Biochemist: The target is a RelE/ParE family toxin from a type II toxin-antitoxin system of the Chryseobacterium group: MFKIRWMPEAEQEYYSTLEYWIEHNKSTEYSLKIMQEVERFEEILISNPHLGKTTNTELSVLKITMLNQFYIYYKVTQRTINIIAFKSTHEDHHKHGLGI

The starting binder is a nanobody, numbered sequentially along its chain: QVQLVESGGGLVQAGGSLRLSCAASGFTELIRVMAWFRRAPGKEREFVAAIRLRDGRTYYADSVKGRFTISRDHAKNTVSLQMNSLRPEDTAVYYCAARWLKFHPEVTPESFAYWGQGTRVTVSA

Predicted starting complex, target first:
């Protein structure tokens, strides 16, 4: 059975995203929707670890798009799904840090 | 912001009991795990107990299993720690902590984002 592990950077990005939308909307409603969708994918990944699309073959990084607005980047080790990044689709992340 | 307020600390004799409470406010529907940590004088914070709020699953440090019980108030995001058969080595400041991640496997201080101010528990011989 696979376990979910969030790397420190991914955890920070996730919390920052949730806090941003709470402040932007003055409401928890969208952040709760984001959180519920993340939890849904976490449960799916436990049973189907390779659901995501390969985005960097050399680093074995997989990507899930959620809500058409966010990417979850992860790697699969022996029994662990390692969440390595959580990014908005509007972030310029592929040319300046991730090699993806 | 999530705010956590502990209560129920005090002085108690060895063998006695004490019940701590932690009340969460502000954006509480995002909280997935609440936990108790403690810090004895001169030591690092150590894990005591945790509860997953959605399914009620509980976790305990070996040093407190069978003596301490973490539970939640069904009406609110409030958790309690029932501490029975208290020993002098249970003397510490007890901290409530919360996080939004549900599936993270670790129960270390670094895995919790929100913290209370702590409540002091003193167990005398």
């Amino acid at each position: 059975m696979f376990k979910i592990r969030w790397m420190p950077e991914a955890e920070q990005e996730y919390y920052s995203t949730l806090e941003y939308w709470i402040e932007h909307n003055k409401s928890t409603e969208y952040s709760l929707k984001i959180m519920q969708e993340v939890e849904r994918f976490e449960e799916i990944l436990i049973s189907n670890p390779h659901l995501g699309k390969t985005t960097n073959t050399e680093l074995s990084v997989l990507k899930i798009t959620m809500l058409n607005q966010f990417y979850i980047y992860y790697k699969v080790t022996q029994r662990t799904i390692n969440i390595i990044a959580f990014k908005s689709t509007h972030e310029d992340h592929h040319k300046h840090g991730l090699g993806i | 912001q999530v705010q956590l307020v502990e209560s129920g600390g005090g002085l108690v004799q060895a063998g006695g009991s004490l019940r701590l409470s932690c009340a969460a406010s502000g954006f509480t529907e995002l909280i997935r795990v609440m936990a108790w940590f403690r810090r004895a004088p001169g030591k690092e914070r150590e894990f005591v107990a945790a509860i997953r709020l959605r399914d009620g699953r509980t976790y305990y440090a070996d040093s407190v299993k069978g003596r301490f019980t973490i539970s939640r108030d069904h009406a609110k995001n409030t958790v309690s720690l029932q501490m029975n058969s208290l020993r002098p080595e249970d003397t510490a400041v007890y901290y409530c902590a919360a996080r939004w991640l549900k599936f993270h496997p670790e129960v270390t201080p670094e895995s919790f984002a929100y913290w209370g101010q702590g409540t002091r528990v003193t167990v005398s011989a």

How does it sit?

Structural biologist: CDR1 lies against the target's helices, around Thr28, Met35 and Glu39. CDR3 stretches from the target's helical Tyr15 to the strand carrying Ile4, Arg5 and Trp6. Every structure and binding outcome here is computed rather than measured.

Biochemist: Binder Arg32 rests on target Met35 and salt-bridges Glu39, while binder Arg99 grazes target Tyr15. Would Arg32Tyr + Arg99Asp make binding worse or better?

Structural biologist: Far worse, in the prediction. No reliable pose emerges, perhaps because two positive charges disappear near an acidic surface.

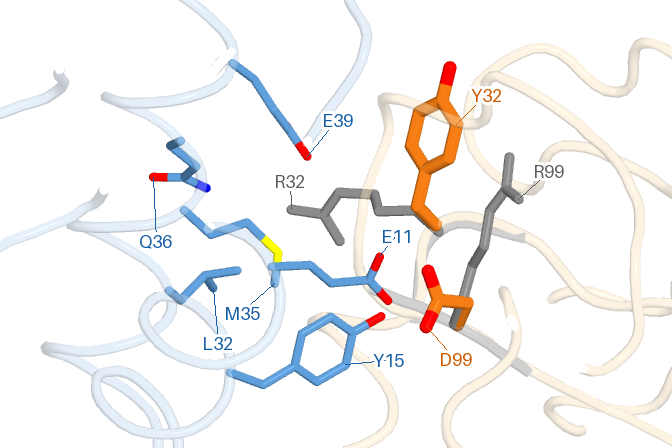
Arg32Tyr + Arg99Asp overlaid on the earlier pose, with old side chains gray, new ones orange, and target residues, including Tyr15, Met35 and Glu39, blue. Each close-up shows one of several predicted models, with close polar atoms joined by dashes; the text follows the consensus of the predictions, so the two can differ.

Biochemist: Binder Leu30 touches target Ser31 and Met35. Does binding survive Leu30Asn intact?

Structural biologist: No, predicted binding weakens sharply, with no convincing placement. A polar amide probably suits this greasy patch poorly.

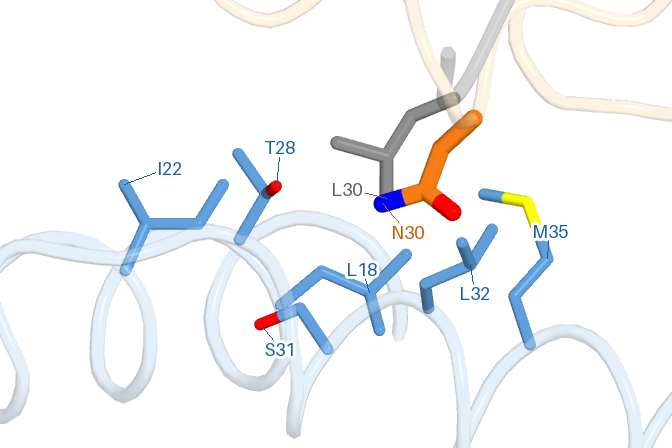
Leu30Asn overlaid on the earlier pose, near target Ser31 and Met35.

Biochemist: Binder Glu29 hydrogen-bonds to target Thr28 and touches Leu32. Is complex formation favoured by Glu29Ile + Leu30Lys + Arg32Tyr?

Structural biologist: Strongly disfavoured in the model, which finds no dependable pose. Burying lysine and losing the arginine's salt bridge could both contribute.

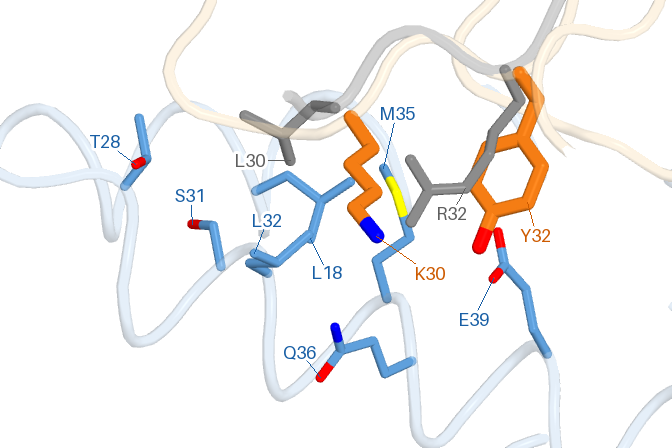
Leu30Lys + Arg32Tyr overlaid on the earlier pose, near target Met35 and Glu39.

Biochemist: Binder Phe27 lies against target Ile22 and Thr28. How does Phe27Met + Arg32Leu change binding?

Structural biologist: It severely erodes predicted binding. The placement is uncertain, and I cannot separate losing the ring from losing the charge.

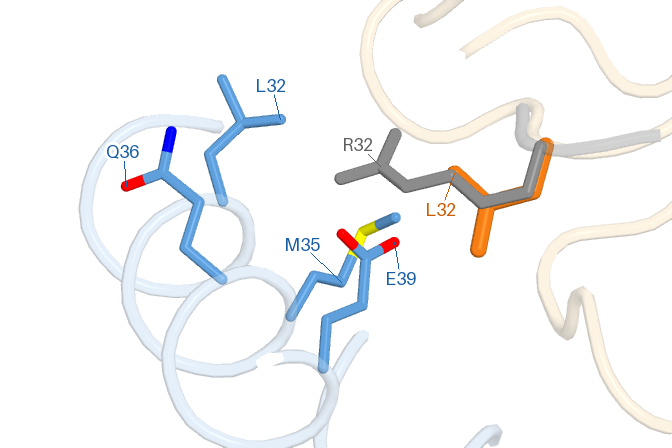
Arg32Leu near target Met35 and Glu39.

Biochemist: Binder Glu106 salt-bridges target Arg5. What would you anticipate from Leu30Lys + Arg32Ser + Glu106Asp?

Structural biologist: A steep predicted decline, without a trustworthy pose. Aspartate keeps its position acidic, so I suspect the CDR1 changes more.

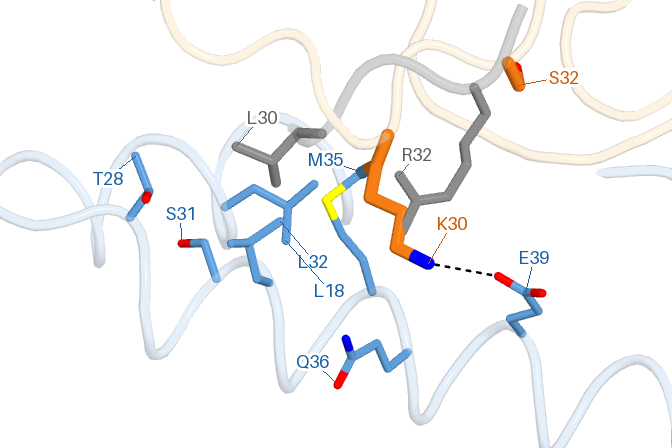
Leu30Lys + Arg32Ser near target Leu18, Met35 and Glu39.

Biochemist: Binder Trp100 contacts target Tyr15, Leu18, Glu19 and Met35. Would Trp100Phe make binding worse or better?

Structural biologist: Better, as modelled, making this mutant the best design so far. Phenylalanine keeps a backbone hydrogen bond to target Tyr15 and all that packing except against Glu19. Binder Leu30 loses target Ser31, and binder Leu101 loses its backbone bond to target Tyr15. The smaller ring may fit more comfortably, though the contacts don't explain the gain.

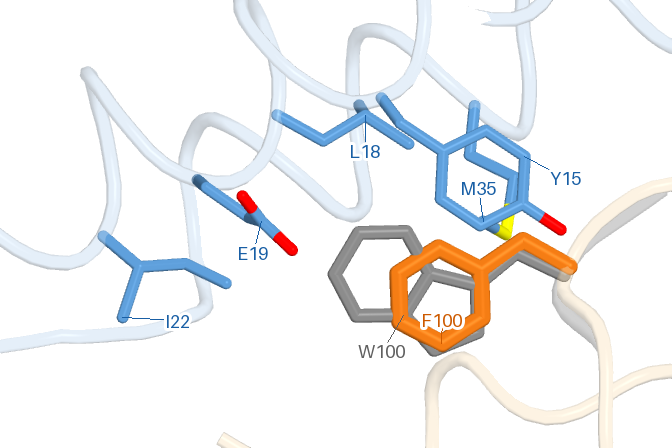
Trp100Phe among target Tyr15, Leu18, Glu19 and Met35.

Biochemist: With Phe100 carried forward, does binding survive Arg32Ile + Glu106Met, at the salt bridges to target Glu39 and Arg5?

Structural biologist: It is predicted to weaken. Isoleucine retains only target Met35, and methionine finds no lasting partner. Binder His104 gains a hydrogen bond to target Glu11, apparently too little to replace both bridges.

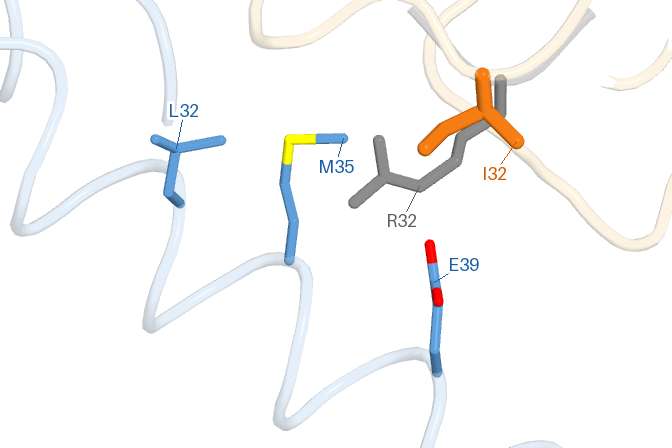
Arg32Ile near target Leu32, Met35 and Glu39.

Biochemist: Binder Leu101 nestles among target Trp6, Glu11, Tyr14 and Tyr15, and binder His104 hydrogen-bonds to that tryptophan's backbone. Does Arg32Val + Leu101Ala + His104Lys favour the complex?

Structural biologist: It is heavily disfavoured in the prediction, and no clear pose results. Alanine may underfill the aromatic pocket, but any of these changes could matter.

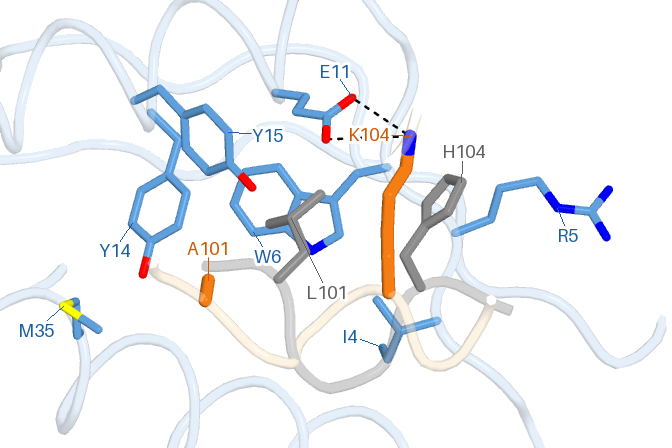
Leu101Ala + His104Lys near target Trp6, Tyr14 and Tyr15.

Biochemist: Binder Leu30 now touches target Leu18, Thr28 and Met35. Binder Lys102 meets target Glu39 and salt-bridges Glu43, while binder Phe103 contacts target Ile4, Glu42, Glu43 and Ile46. What does Leu30Met + Lys102Ala + Phe103Tyr do?

Structural biologist: It boosts predicted binding, giving the best design so far. Methionine additionally reaches target Ile22 and Leu32. Tyrosine trades target Ile46 for Glu39 and hydrogen-bonds to Glu43, while alanine gives up the salt bridge. Fuller packing and the new hydroxyl may outweigh that loss, though no change can be credited alone.

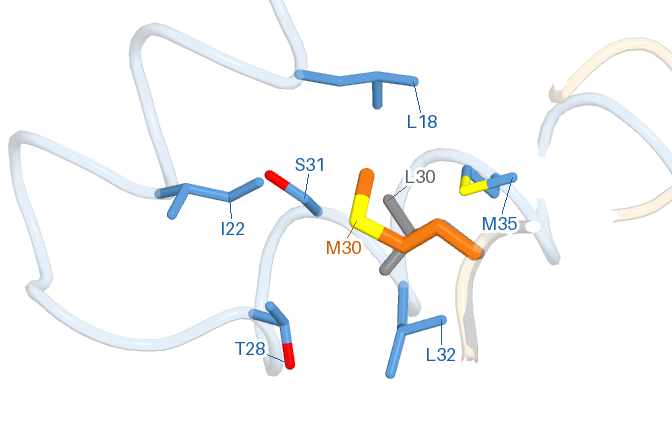
Leu30Met among target Leu18, Ile22, Leu32 and Met35.

Biochemist: Building on that, what do you expect from Leu101Asp, where leucine meets the target's Trp6, Glu11, Tyr14 and Tyr15?

Structural biologist: A large decline in computed binding. Aspartate hydrogen-bonds to target Trp6 and, through its backbone, Tyr15, but loses most of the packing and approaches target Glu42. Charge burial and repulsion are likely costs.

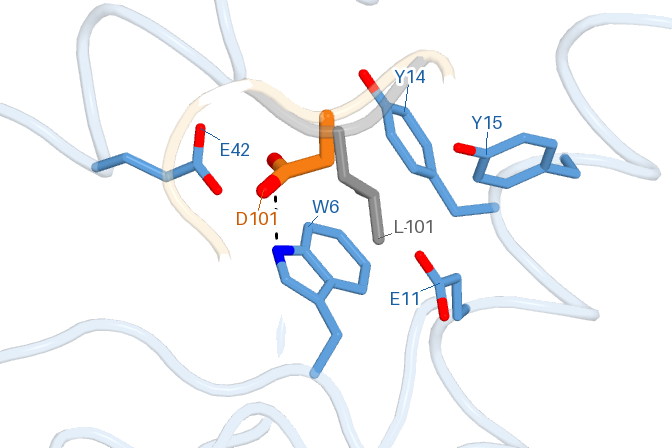
Leu101Asp near target Trp6, Tyr15 and Glu42.

Biochemist: Binder Tyr114 leans on target Tyr15, and binder Arg32 still pairs with target Glu39. Is Arg32His + Tyr114Met worse or better?

Structural biologist: Much worse, by prediction. Histidine keeps only target Met35, and the new methionine makes no persistent contact. Binder Arg54 picks up a bridge to target Glu39, seemingly without compensating.

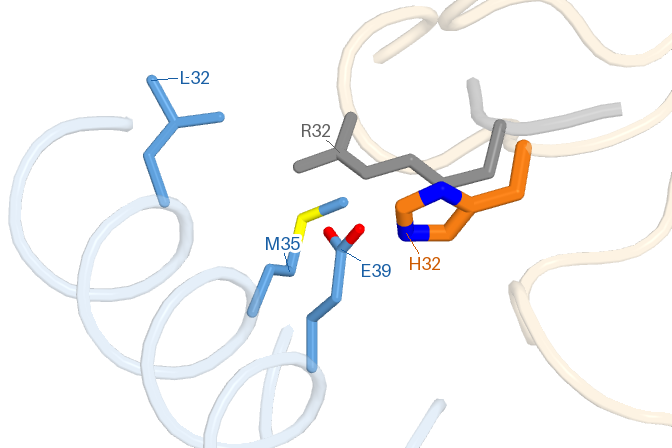
Arg32His near target Met35 and Glu39.

Biochemist: Binder Met30 and Phe100 share target Leu18 and Met35, while binder Pro105 skims target Ile4 and Arg5. Does binding survive Met30Lys + Phe100Gly + Pro105Asp intact?

Structural biologist: No, modelled binding weakens drastically, leaving no credible pose. Stripping hydrophobic cover from the helices is a plausible cause.

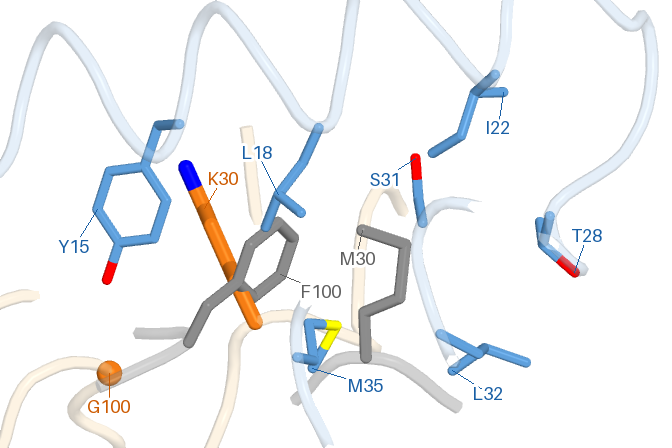
Met30Lys + Phe100Gly near target Tyr15, Leu18 and Met35.

Biochemist: Glu29Phe + Arg32Ile + Leu101Trp replaces partners of target Thr28, Glu39 and Trp6, respectively. Is the complex favoured or disfavoured?

Structural biologist: Greatly disfavoured, as computed, with the placement unresolved. Tryptophan might crowd the leucine's pocket, on top of the lost salt bridge.

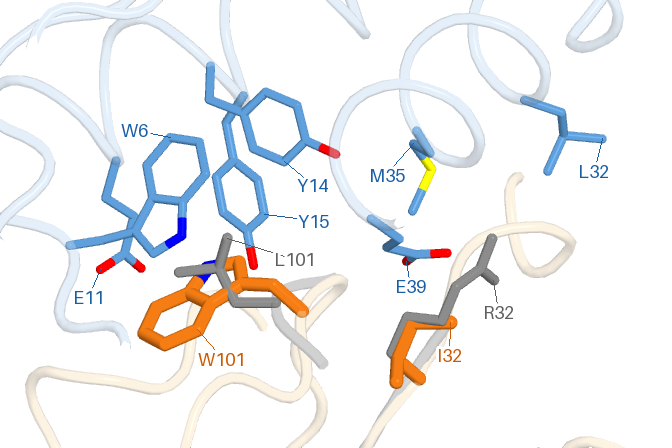
Leu101Trp + Arg32Ile overlaid on the earlier pose, near target Trp6, Tyr14 and Glu39.

Biochemist: Binder Pro105 only brushes the target's strand, and binder Glu106 pairs with target Arg5. How does Pro105Glu + Glu106Asp affect binding?

Structural biologist: It strengthens predicted binding, and this mutant becomes the best design so far. Binder Glu105 lies against target Lys3 and forms a backbone-to-backbone hydrogen bond with Ile4. Binder Asp106 both packs against and salt-bridges target Arg5. Replacing proline frees a backbone NH, which may permit strand pairing, though the shorter acid could also help.

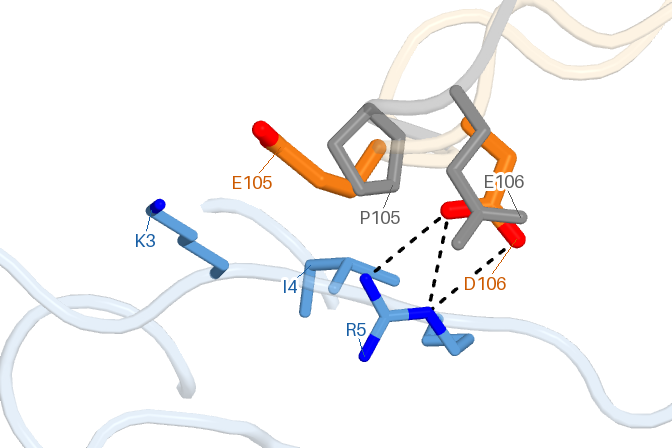
Pro105Glu + Glu106Asp beside target Lys3, Ile4 and Arg5.

Biochemist: From there, what would you anticipate for Glu29Ile alone, where glutamate contacts target Thr28 and Leu32?

Structural biologist: Essentially no predicted change, so glutamate stays. Isoleucine retains only target Leu32, suggesting that the hydrogen bond to Thr28 is dispensable.

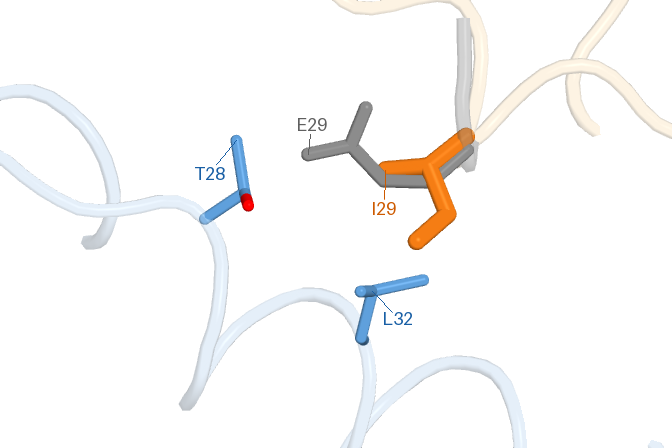
Glu29Ile beside target Thr28 and Leu32.

Biochemist: Binder Arg99 scarcely reaches target Tyr15, while binder Glu105 holds target Lys3 and Ile4. Would Arg99Trp + Glu105Trp be worse or better?

Structural biologist: Worse, the model suggests. Binder Trp99 remains peripheral, Trp105 has no stable contact, and Asp106 loses its bridge to target Arg5. Disturbed strand pairing seems the likelier cause.

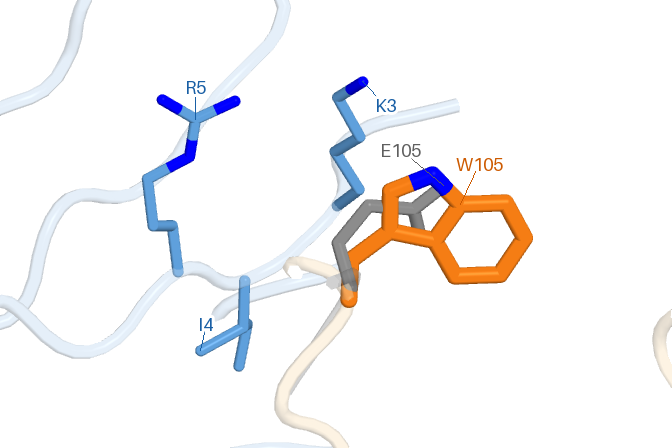
Glu105Trp near target Lys3, Ile4 and Arg5.

Biochemist: Binder Phe100 and Tyr114 both touch target Tyr15, and binder Asp106 pairs with target Arg5. Does binding come through Phe100Asn + Asp106Ile + Tyr114Pro intact?

Structural biologist: No, it is expected to weaken. Asparagine still packs but lacks the backbone bond to target Tyr15, isoleucine touches target Arg5 without a salt bridge, and proline loses contact. Some CDR1 packing also goes, so the cost is probably shared.

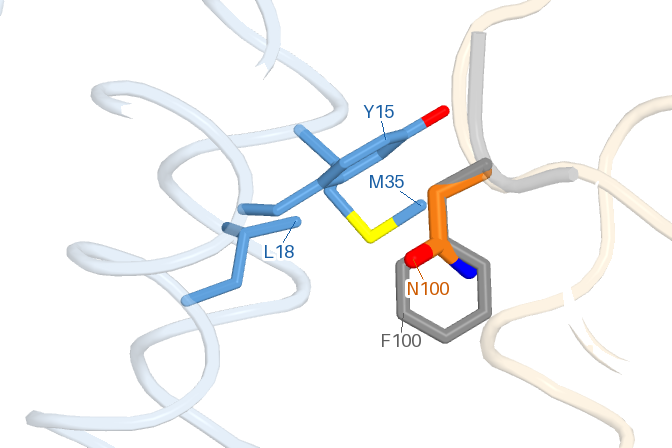
Phe100Asn near target Tyr15, Leu18 and Met35.

Biochemist: Does Glu105Asp, shortening the binder residue beside target Lys3 and Ile4, favour or disfavour the complex?

Structural biologist: Neither; predicted formation is about the same, so glutamate stays. Aspartate keeps the backbone bond and adds a salt bridge to target Lys3, while binder Asp106 loses its packing against target Arg5. Backbone pairing may matter more than the acid's length.

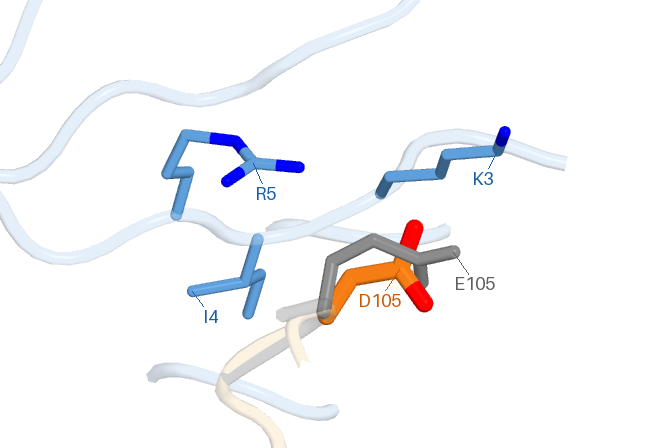
Glu105Asp beside target Lys3, Ile4 and Arg5.

Biochemist: Which design is best overall?

Structural biologist: Leu30Met + Trp100Phe + Lys102Ala + Phe103Tyr + Pro105Glu + Glu106Asp has a confidently modelled interface and far better predicted binding than the start: QVQLVESGGGLVQAGGSLRLSCAASGFTEMIRVMAWFRRAPGKEREFVAAIRLRDGRTYYADSVKGRFTISRDHAKNTVSLQMNSLRPEDTAVYYCAARFLAYHEDVTPESFAYWGQGTRVTVSA

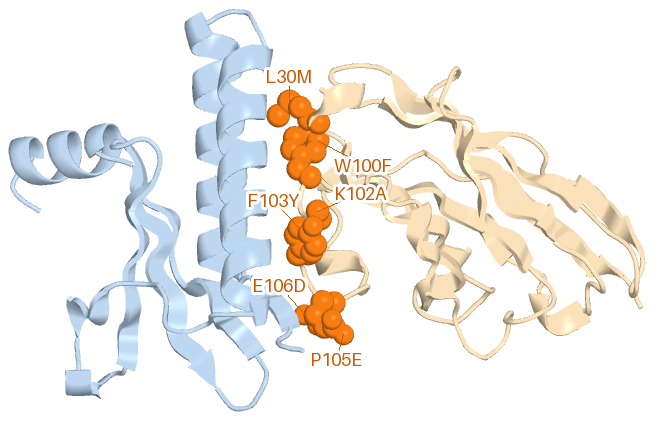
The final complex, with the target pale blue, the binder pale orange, and side chains differing from the start as orange spheres.

Biochemist: What does this target want from a binder?

Structural biologist: The predictions favour hydrophobic side chains on its helices: binder Met30 among target Leu18, Ile22, Leu32 and Met35, binder Phe100 against target Tyr15, and binder Leu101 beside target Trp6 and Tyr14.

They also favour polar partners for its acids, with binder Arg32 at target Glu39 and binder Tyr103 and Arg54 at target Glu43. Every mutant lacking Arg32 fares worse, although it is never changed alone. Along the strand, they favour either acid at binder position 105, pairing its backbone with target Ile4, and an acid at 106 facing target Arg5.

Binder position 29 tolerates isoleucine, and Lys102 can go, at least alongside its accompanying changes. The predictions argue against asparagine at 30 and aspartate at 101. Less directly, from combined changes, they argue against lysine at 30, losing the ring at 100, much smaller or larger residues at 101, tryptophan at 105, and losing the charge at 106.